# A helical minibinder against a DUF982 domain-containing protein

## The starting design and how it sits

We begin with a 94-residue minibinder that lays two helices against a mostly helical face of its target, a DUF982 domain-containing protein from Rhizobiaceae.

The target sequence: MNDPRYWTKYVEVELDGPGRFRRVRSTRDAIECLNHWPSEGGVAYSEAMRICRAVLEGGVARRDAREAFIFAAKEAGIQVR

The starting design: DDDEDEDDFEDSFRFLKRVFKKAKKLFKKADIKSATKLIIFLKISIRMLKKLLKRVKKDGKGKKKLRRKIRKLIREAKRLLRKAKKKAKKLKQQ

Predicted starting complex, target first:
Amino acid sequence: MNDPRYWTKYVEVELDGPGRFRRVRSTRDAIECLNHWPSEGGVAYSEAMRICRAVLEGGVARRDAREAFIFAAKEAGIQVR
Amino acid sequence: DDDEDEDDFEDSFRFLKRVFKKAKKLFKKADIKSATKLIIFLKISIRMLKKLLKRVKKDGKGKKKLRRKIRKLIREAKRLLRKAKKKAKKLKQQ
Repeated sequence: MNDPRYWTKYVEVELDGPGRFRRVRSTRDAIECLNHWPSEGGVAYSEAMRICRAVLEGGVARRDAREAFIFAAKEAGIQVR
Repeated sequence: DDDEDEDDFEDSFRFLKRVFKKAKKLFKKADIKSATKLIIFLKISIRMLKKLLKRVKKDGKGKKKLRRKIRKLIREAKRLLRKAKKKAKKLKQQ
């Protein structure tokens, strides 16, 4: 773990079955979700993977990973709260 | 979402602009499947930009330049969405 910093605000995504939300607190949490994504993905998915990786390498702010992950979830029709 | 701080606004805009630029590049080479995905992507992107604009306006003063940038990007995204819809319709007829 290069940077254990948590996002200022976590998100919850419906990935564990109907009505079952998973808490995503960090870029590493987001990558785990993206690695097990329930859809083929699209433009937002591809950018989320790229940005999350860049954040872990220190080149991009972690808040960008949060925004990219939320966008990817919305693209996939996954409920975000 | 209503509680995003000032730094989050600028970073959110920069992210949405970066992703939009990628969508523009993909539009030039889109087949029917890609054009349909771009339509979905652009609709969501416009919704997120509008939400960001509302939050920046609600946060209050001093962000006139950022609000202008957001409005400009919304306009550009709507234009590309229109083009993507036309392209998708054209490709379906082939």

Every structure we discuss is predicted, and every change in binding is a computer model's assessment of that structure, with nothing measured.

The binder's first helix brings F15 and L16 up to the target's F71, and its second adds F41, I44, S45 and M48. Around them lie polar contacts: binder D11 and K22 form salt bridges with target R63 and E47, and binder S12 hydrogen-bonds to target E67.

In each round, a script makes substitutions in the incumbent, the best design so far, and we compare the variant with it.

## The edge of the second helix

The first round is K33H. The binder's K33 forms a salt bridge with the target's E40. The substitution is predicted to be neutral, so the starting design remains the incumbent. Histidine, shorter and mostly uncharged, only grazes E40, which suggests that this bridge contributes little.

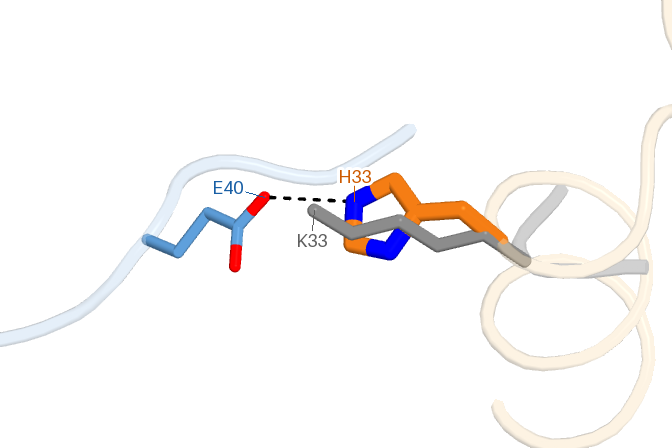
K33H beside target E40, with the old side chain in gray, the new one in orange and target residues in blue. Dashes in these pictures mark polar contacts in a single prediction; some don't hold up in repeat predictions, and the text doesn't count them.

## The two helices around target F71

Next comes F15R+K37Y. Binder F15 rests against target I51, E67, A68 and F71, while binder K37 just brushes target E40 and G41. This variant is far less likely to bind, by the model, and we discard it. It has no reliable docked structure, so we cannot read off new contacts. Putting a charge where a ring met nonpolar surface is a plausible cause, though the tyrosine may contribute.

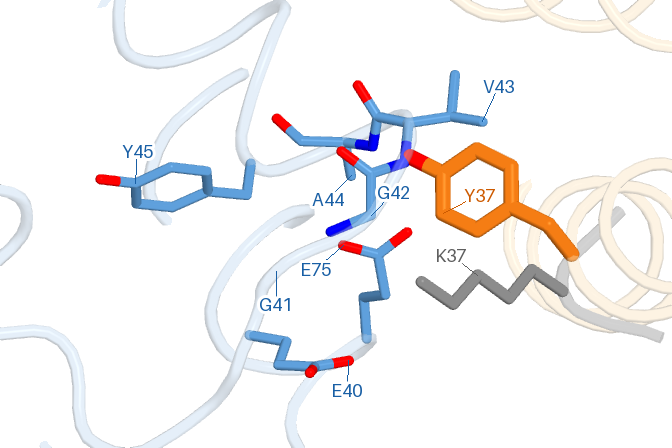
K37Y, laid onto the incumbent's pose, near target E40, G41 and neighboring residues.

Now take D11N+L16D. Binder D11 pairs with target R63 while lying near the like charge of target D64, and binder L16 touches target F71. The pair ranks much worse and is dropped. The model cannot place it with confidence. Asparagine gives up a charge pair, and aspartate brings a carboxylate toward an aromatic ring; either could be costly.

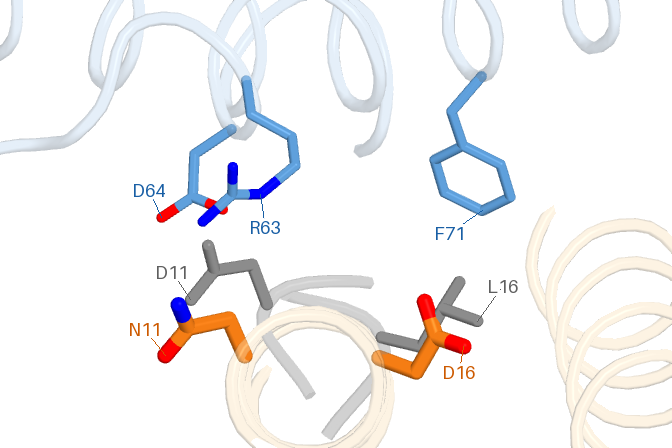
D11N+L16D with target R63, D64 and F71.

F15L+K37R returns to the binder ring that meets target A68 and F71, and to the lysine skimming target E40 and G41. We expect a weaker binder from this one, and the incumbent stays. The placement is again uncertain. Both substitutions keep their chemical class, so perhaps greasiness alone cannot replace the flat face of phenylalanine, though the arginine's effect is not separated out.

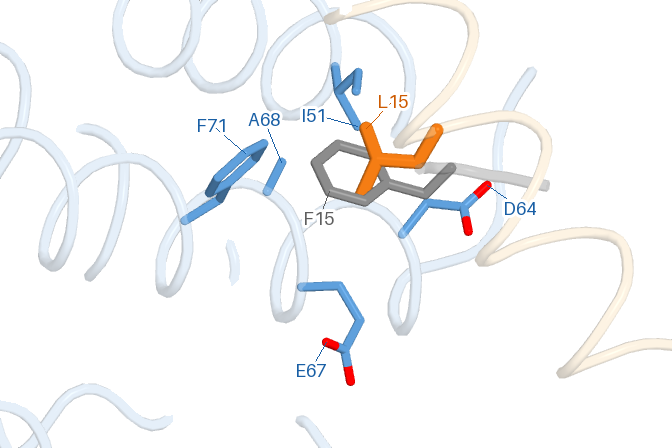
F15L with target I51, D64, E67, A68 and F71.

In R18D+I44D, the binder's R18 starts close to another positive charge, target R50, and its I44 lies against target F71, K74 and E75. The calculation strongly disfavors the pair, and we set it aside. No dependable complex emerges. Removing a repulsion at 18 sounds helpful, but aspartate at 44 would strip away nonpolar contact and put a negative charge near target E75, which may outweigh any gain.

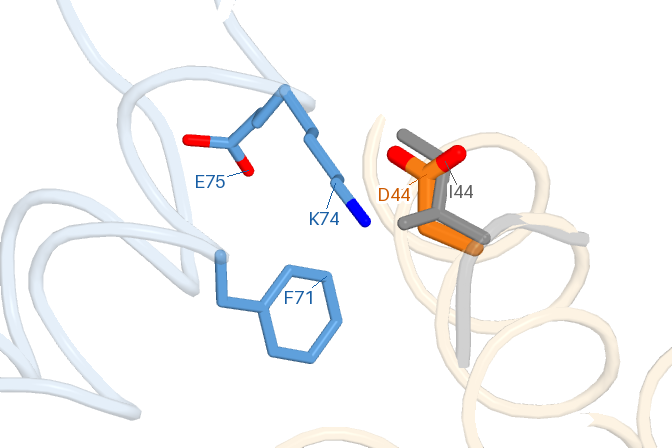
I44D, laid onto the incumbent's pose, with target F71, K74 and E75.

With L38V+F41W we stay on the second helix. Binder L38 makes glancing contact with target V43, and binder F41 nestles against target V43, A44 and F71. The combination is predicted to be deleterious and is not kept. Its binding mode is unresolved. Tryptophan may be too bulky for this spot, and valine's weaker helix preference could also matter.

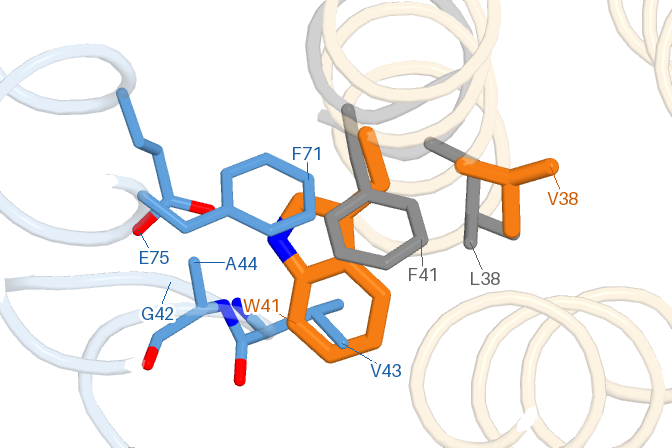
L38V+F41W, laid onto the incumbent's pose, with target G42, V43, A44, F71 and E75.

R18W+I44L replaces the binder arginine near target R50 and the isoleucine against target F71, K74 and E75. It ranks worse, leaving the incumbent in place. Without a trustworthy structure we can only speculate: leucine has isoleucine's volume but branches farther from the backbone, and tryptophan adds bulk in polar surroundings.

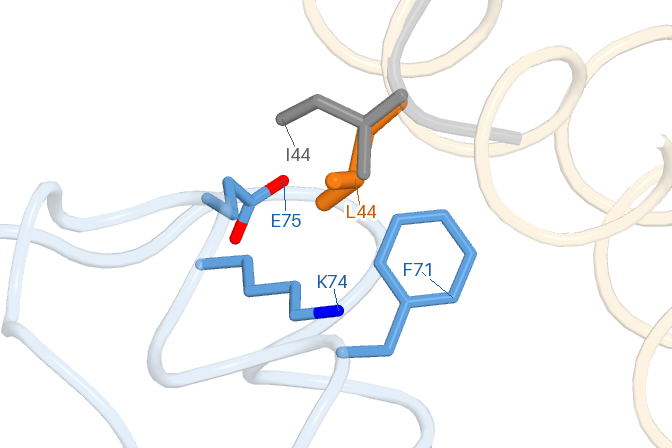
I44L, laid onto the incumbent's pose, with target F71, K74 and E75.

Consider D1E+I44M. Binder D1 sits in a loop with no lasting target contact, and I44 is again the residue beside target F71, K74 and E75. By the model, the variant is less likely to bind, so we pass over it. It too docks uncertainly. Since the terminal change is mild, methionine is the likelier cause, perhaps because a long, flexible chain fits less well than a compact one branched at the beta carbon.

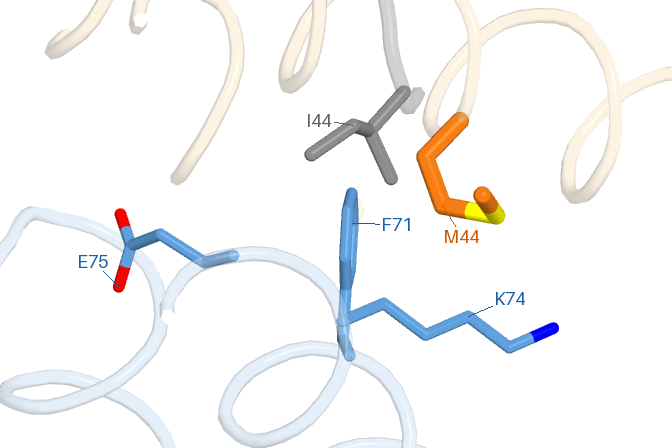
I44M with target F71, K74 and E75.

F15T+F41Y changes both binder phenylalanines that touch target F71, with F15 also meeting target A68 and F41 meeting target V43 and A44. The result is expected to be a much weaker binder, and the starting design holds. The model settles on no clear arrangement. Threonine removes a ring and tyrosine adds a hydroxyl near nonpolar surface, and we cannot divide the blame.

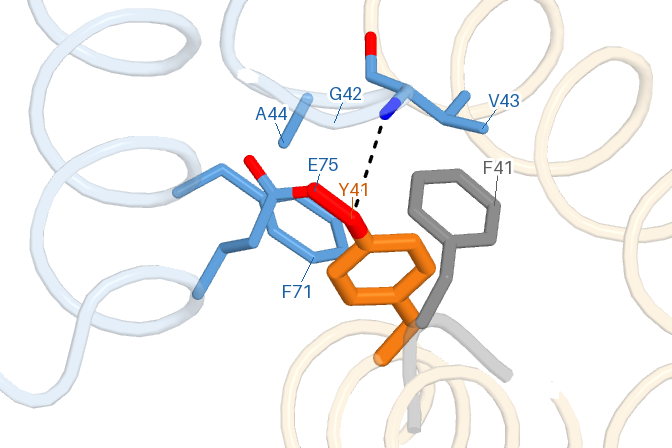
F41Y with target G42, V43, A44, F71 and E75.

## The first helix and the target's acidic residues

We turn to V19Q. The binder's V19 leans against the target's E47. This substitution is strongly favored by the calculation, and the variant becomes the incumbent. Q19 reaches target F71, and the interface shifts around it: binder M48 gains contact with target K74, binder F15 leaves target I51, and binder R18 is no longer close to target R50. Glutamine probably suits this border, with enough length to reach the ring and a polar tip that tolerates the acid nearby.

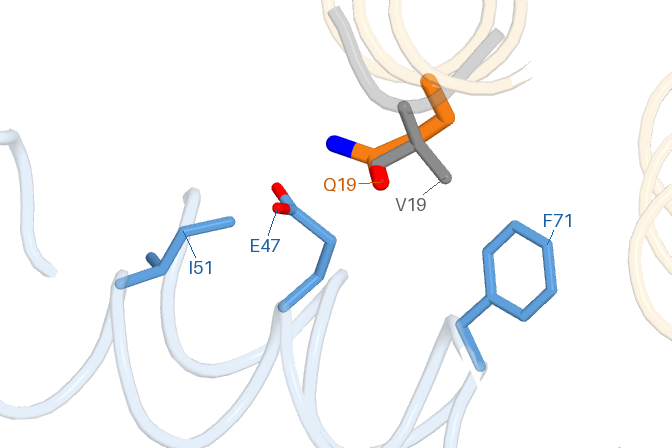
V19Q with target E47, I51 and F71.

On that background we try D3L+F15M. Binder D3, in a loop, forms a salt bridge with target K9, and binder F15 now contacts target E67, A68 and F71. The prediction is strongly deleterious, so the V19Q design stays. There is no convincing complex to inspect. The lost bridge may count, but this is also another unfavorable variant lacking the ring at 15.

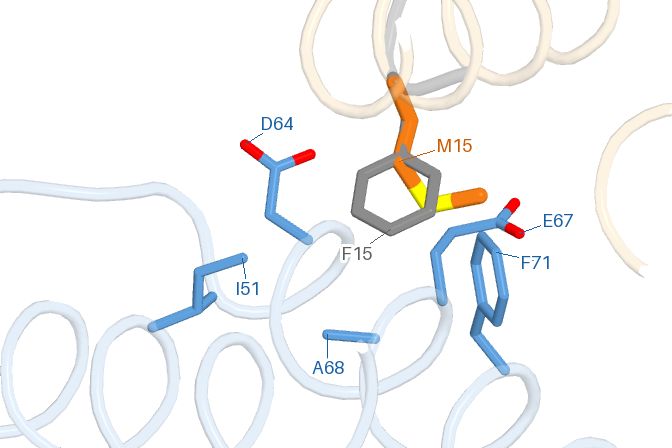
F15M, laid onto the incumbent's pose, with target I51, D64, E67, A68 and F71.

Then comes S12Q+R18E. Binder S12 hydrogen-bonds to target E67, and in the incumbent binder R18 forms a salt bridge with target D64. The pair ranks better, and we carry both forward along with V19Q. Q12 keeps the hydrogen bond and also lies along E67. E18 makes no persistent contact, but binder R14 takes over the bridge to D64, and binder Q19 now touches and hydrogen-bonds to target E47. The benefit may come from this fuller polar network, though neither substitution is tested alone.

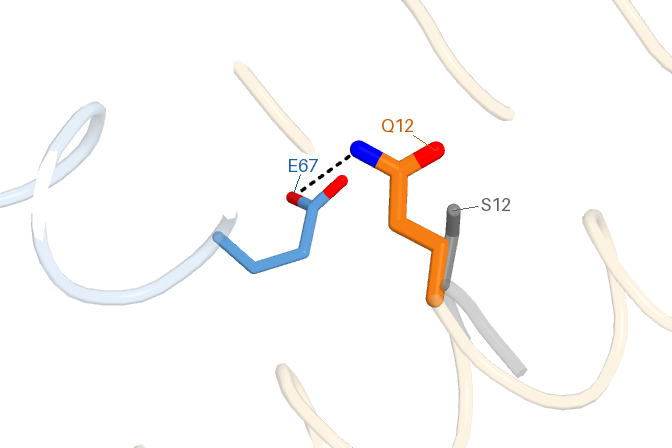
S12Q with target E67.

## The second helix beside target F71 and K74

The next round is I44V+S45G. Binder I44 now contacts target F71 and K74, and binder S45 also meets F71. This design is more likely to bind, by the model, and takes over as incumbent. V44 keeps both partners, while G45 scarcely reaches F71, so added contacts do not explain the gain. Valine retains the beta branch that aspartate, leucine and methionine lack, and trimming both side chains may let the helix settle more comfortably. The credit belongs to the pair.

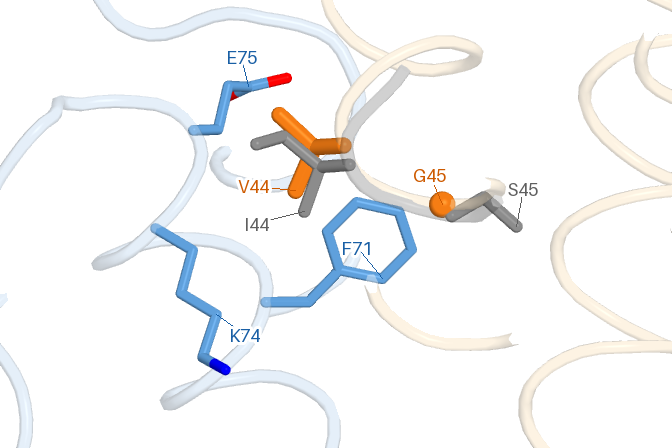
I44V+S45G with target F71, K74 and E75.

## The central patch and its polar border

F15D+F41V replaces the binder ring against target E67, A68 and F71, and the one against target V43, A44 and F71. It ranks far worse and is rejected. The model offers no firm placement. Presumably losing both rings removes much of the nonpolar interface, and aspartate could also repel target E67.

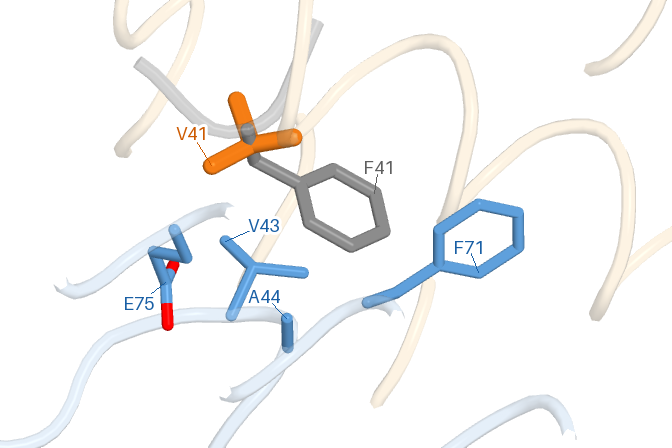
F41V with target V43, A44, F71 and E75.

Now Q19L. Binder Q19 touches target E47 and F71 and hydrogen-bonds to E47. Leucine is disfavored by the calculation, so we keep glutamine. L19 still touches both residues but cannot make the hydrogen bond, and binder F15 loses its contact with target F71. With both valine and leucine trailing glutamine, the position appears to prefer reach combined with polarity.

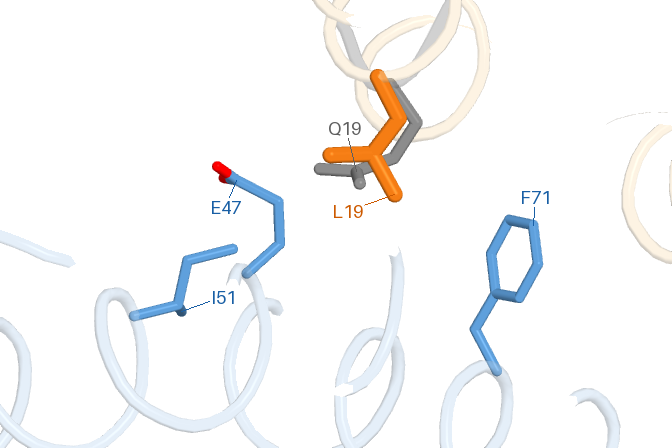
Q19L with target E47, I51 and F71.

D11E lengthens the binder acid that lies against target R63 and forms a salt bridge with it. The variant ranks about level, and the incumbent is unchanged. E11 still touches R63 but loses the bridge and sits near the like charge of target D64. Binder F15 also loses target F71, and binder Q19 loses target E47. The contacts do not explain why these losses cost so little.

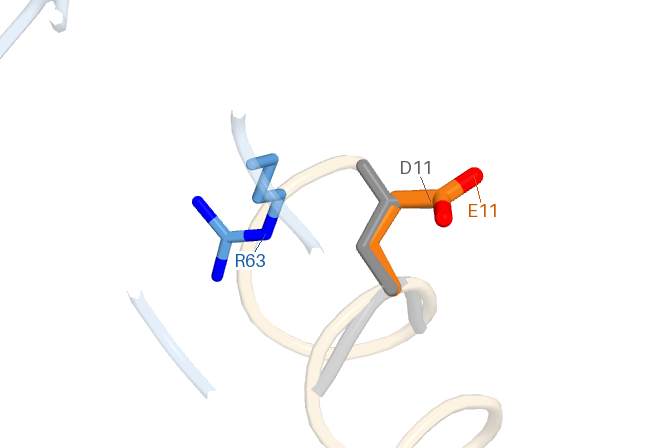
D11E with target R63.

We come to F15I, which changes only the binder ring against target E67, A68 and F71. It is expected to be a far weaker binder, and we retain phenylalanine. The model cannot dock it reliably. With no accompanying substitution, the loss traces to position 15 itself. Isoleucine is hydrophobic too, so the ring's size and flat shape are probably what matter.

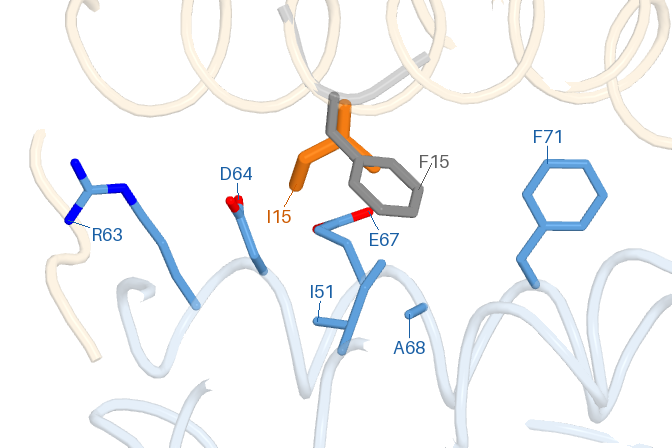
F15I, laid onto the incumbent's pose, with target I51, R63, D64, E67, A68 and F71.

## What this target wants from a binder

The best design overall carries S12Q+R18E+V19Q+I44V+S45G. It ranks far better than the start, and its interface is predicted with confidence.

Its sequence: DDDEDEDDFEDQFRFLKEQFKKAKKLFKKADIKSATKLIIFLKVGIRMLKKLLKRVKKDGKGKKKLRRKIRKLIREAKRLLRKAKKKAKKLKQQ

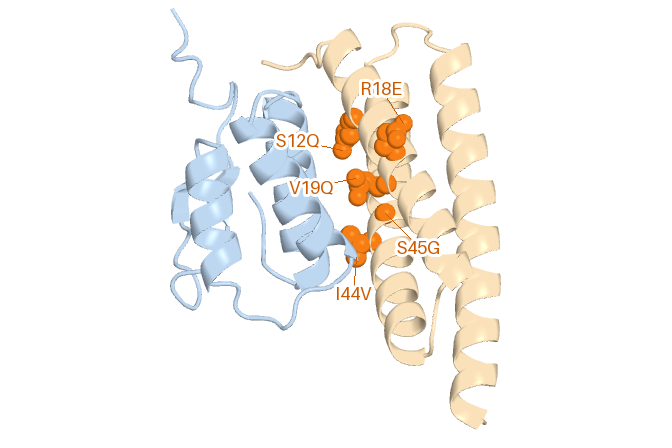
The final complex, with the target in pale blue, the binder in pale orange and side chains that differ from the start as orange spheres.

The predictions favor a nonpolar cluster around target F71, built from binder F15, L16, F41, V44 and M48, with binder L26 covering target V43. The clearest preference is for phenylalanine at 15. Phenylalanine at 41 and leucine at 16 also look worth keeping, although they are only ever replaced alongside other changes. At 44 the model favors a compact, beta-branched side chain, and does best with valine paired with glycine at 45.

At the border, the calculations favor glutamine at binder position 19, spanning target F71 and E47, and, as a pair, glutamine at 12 against target E67 with glutamate at 18. Binder D11, R14 and K22 supply salt bridges to target R63, D64 and E47, although the bridge at 11, like the outlying one at 33, can be lost with little predicted effect.

The choices to avoid, by these predictions, are aliphatic stand-ins for the ring at 15, a purely hydrophobic side chain at 19 and, on the evidence of paired substitutions, charged residues within the cluster around target F71.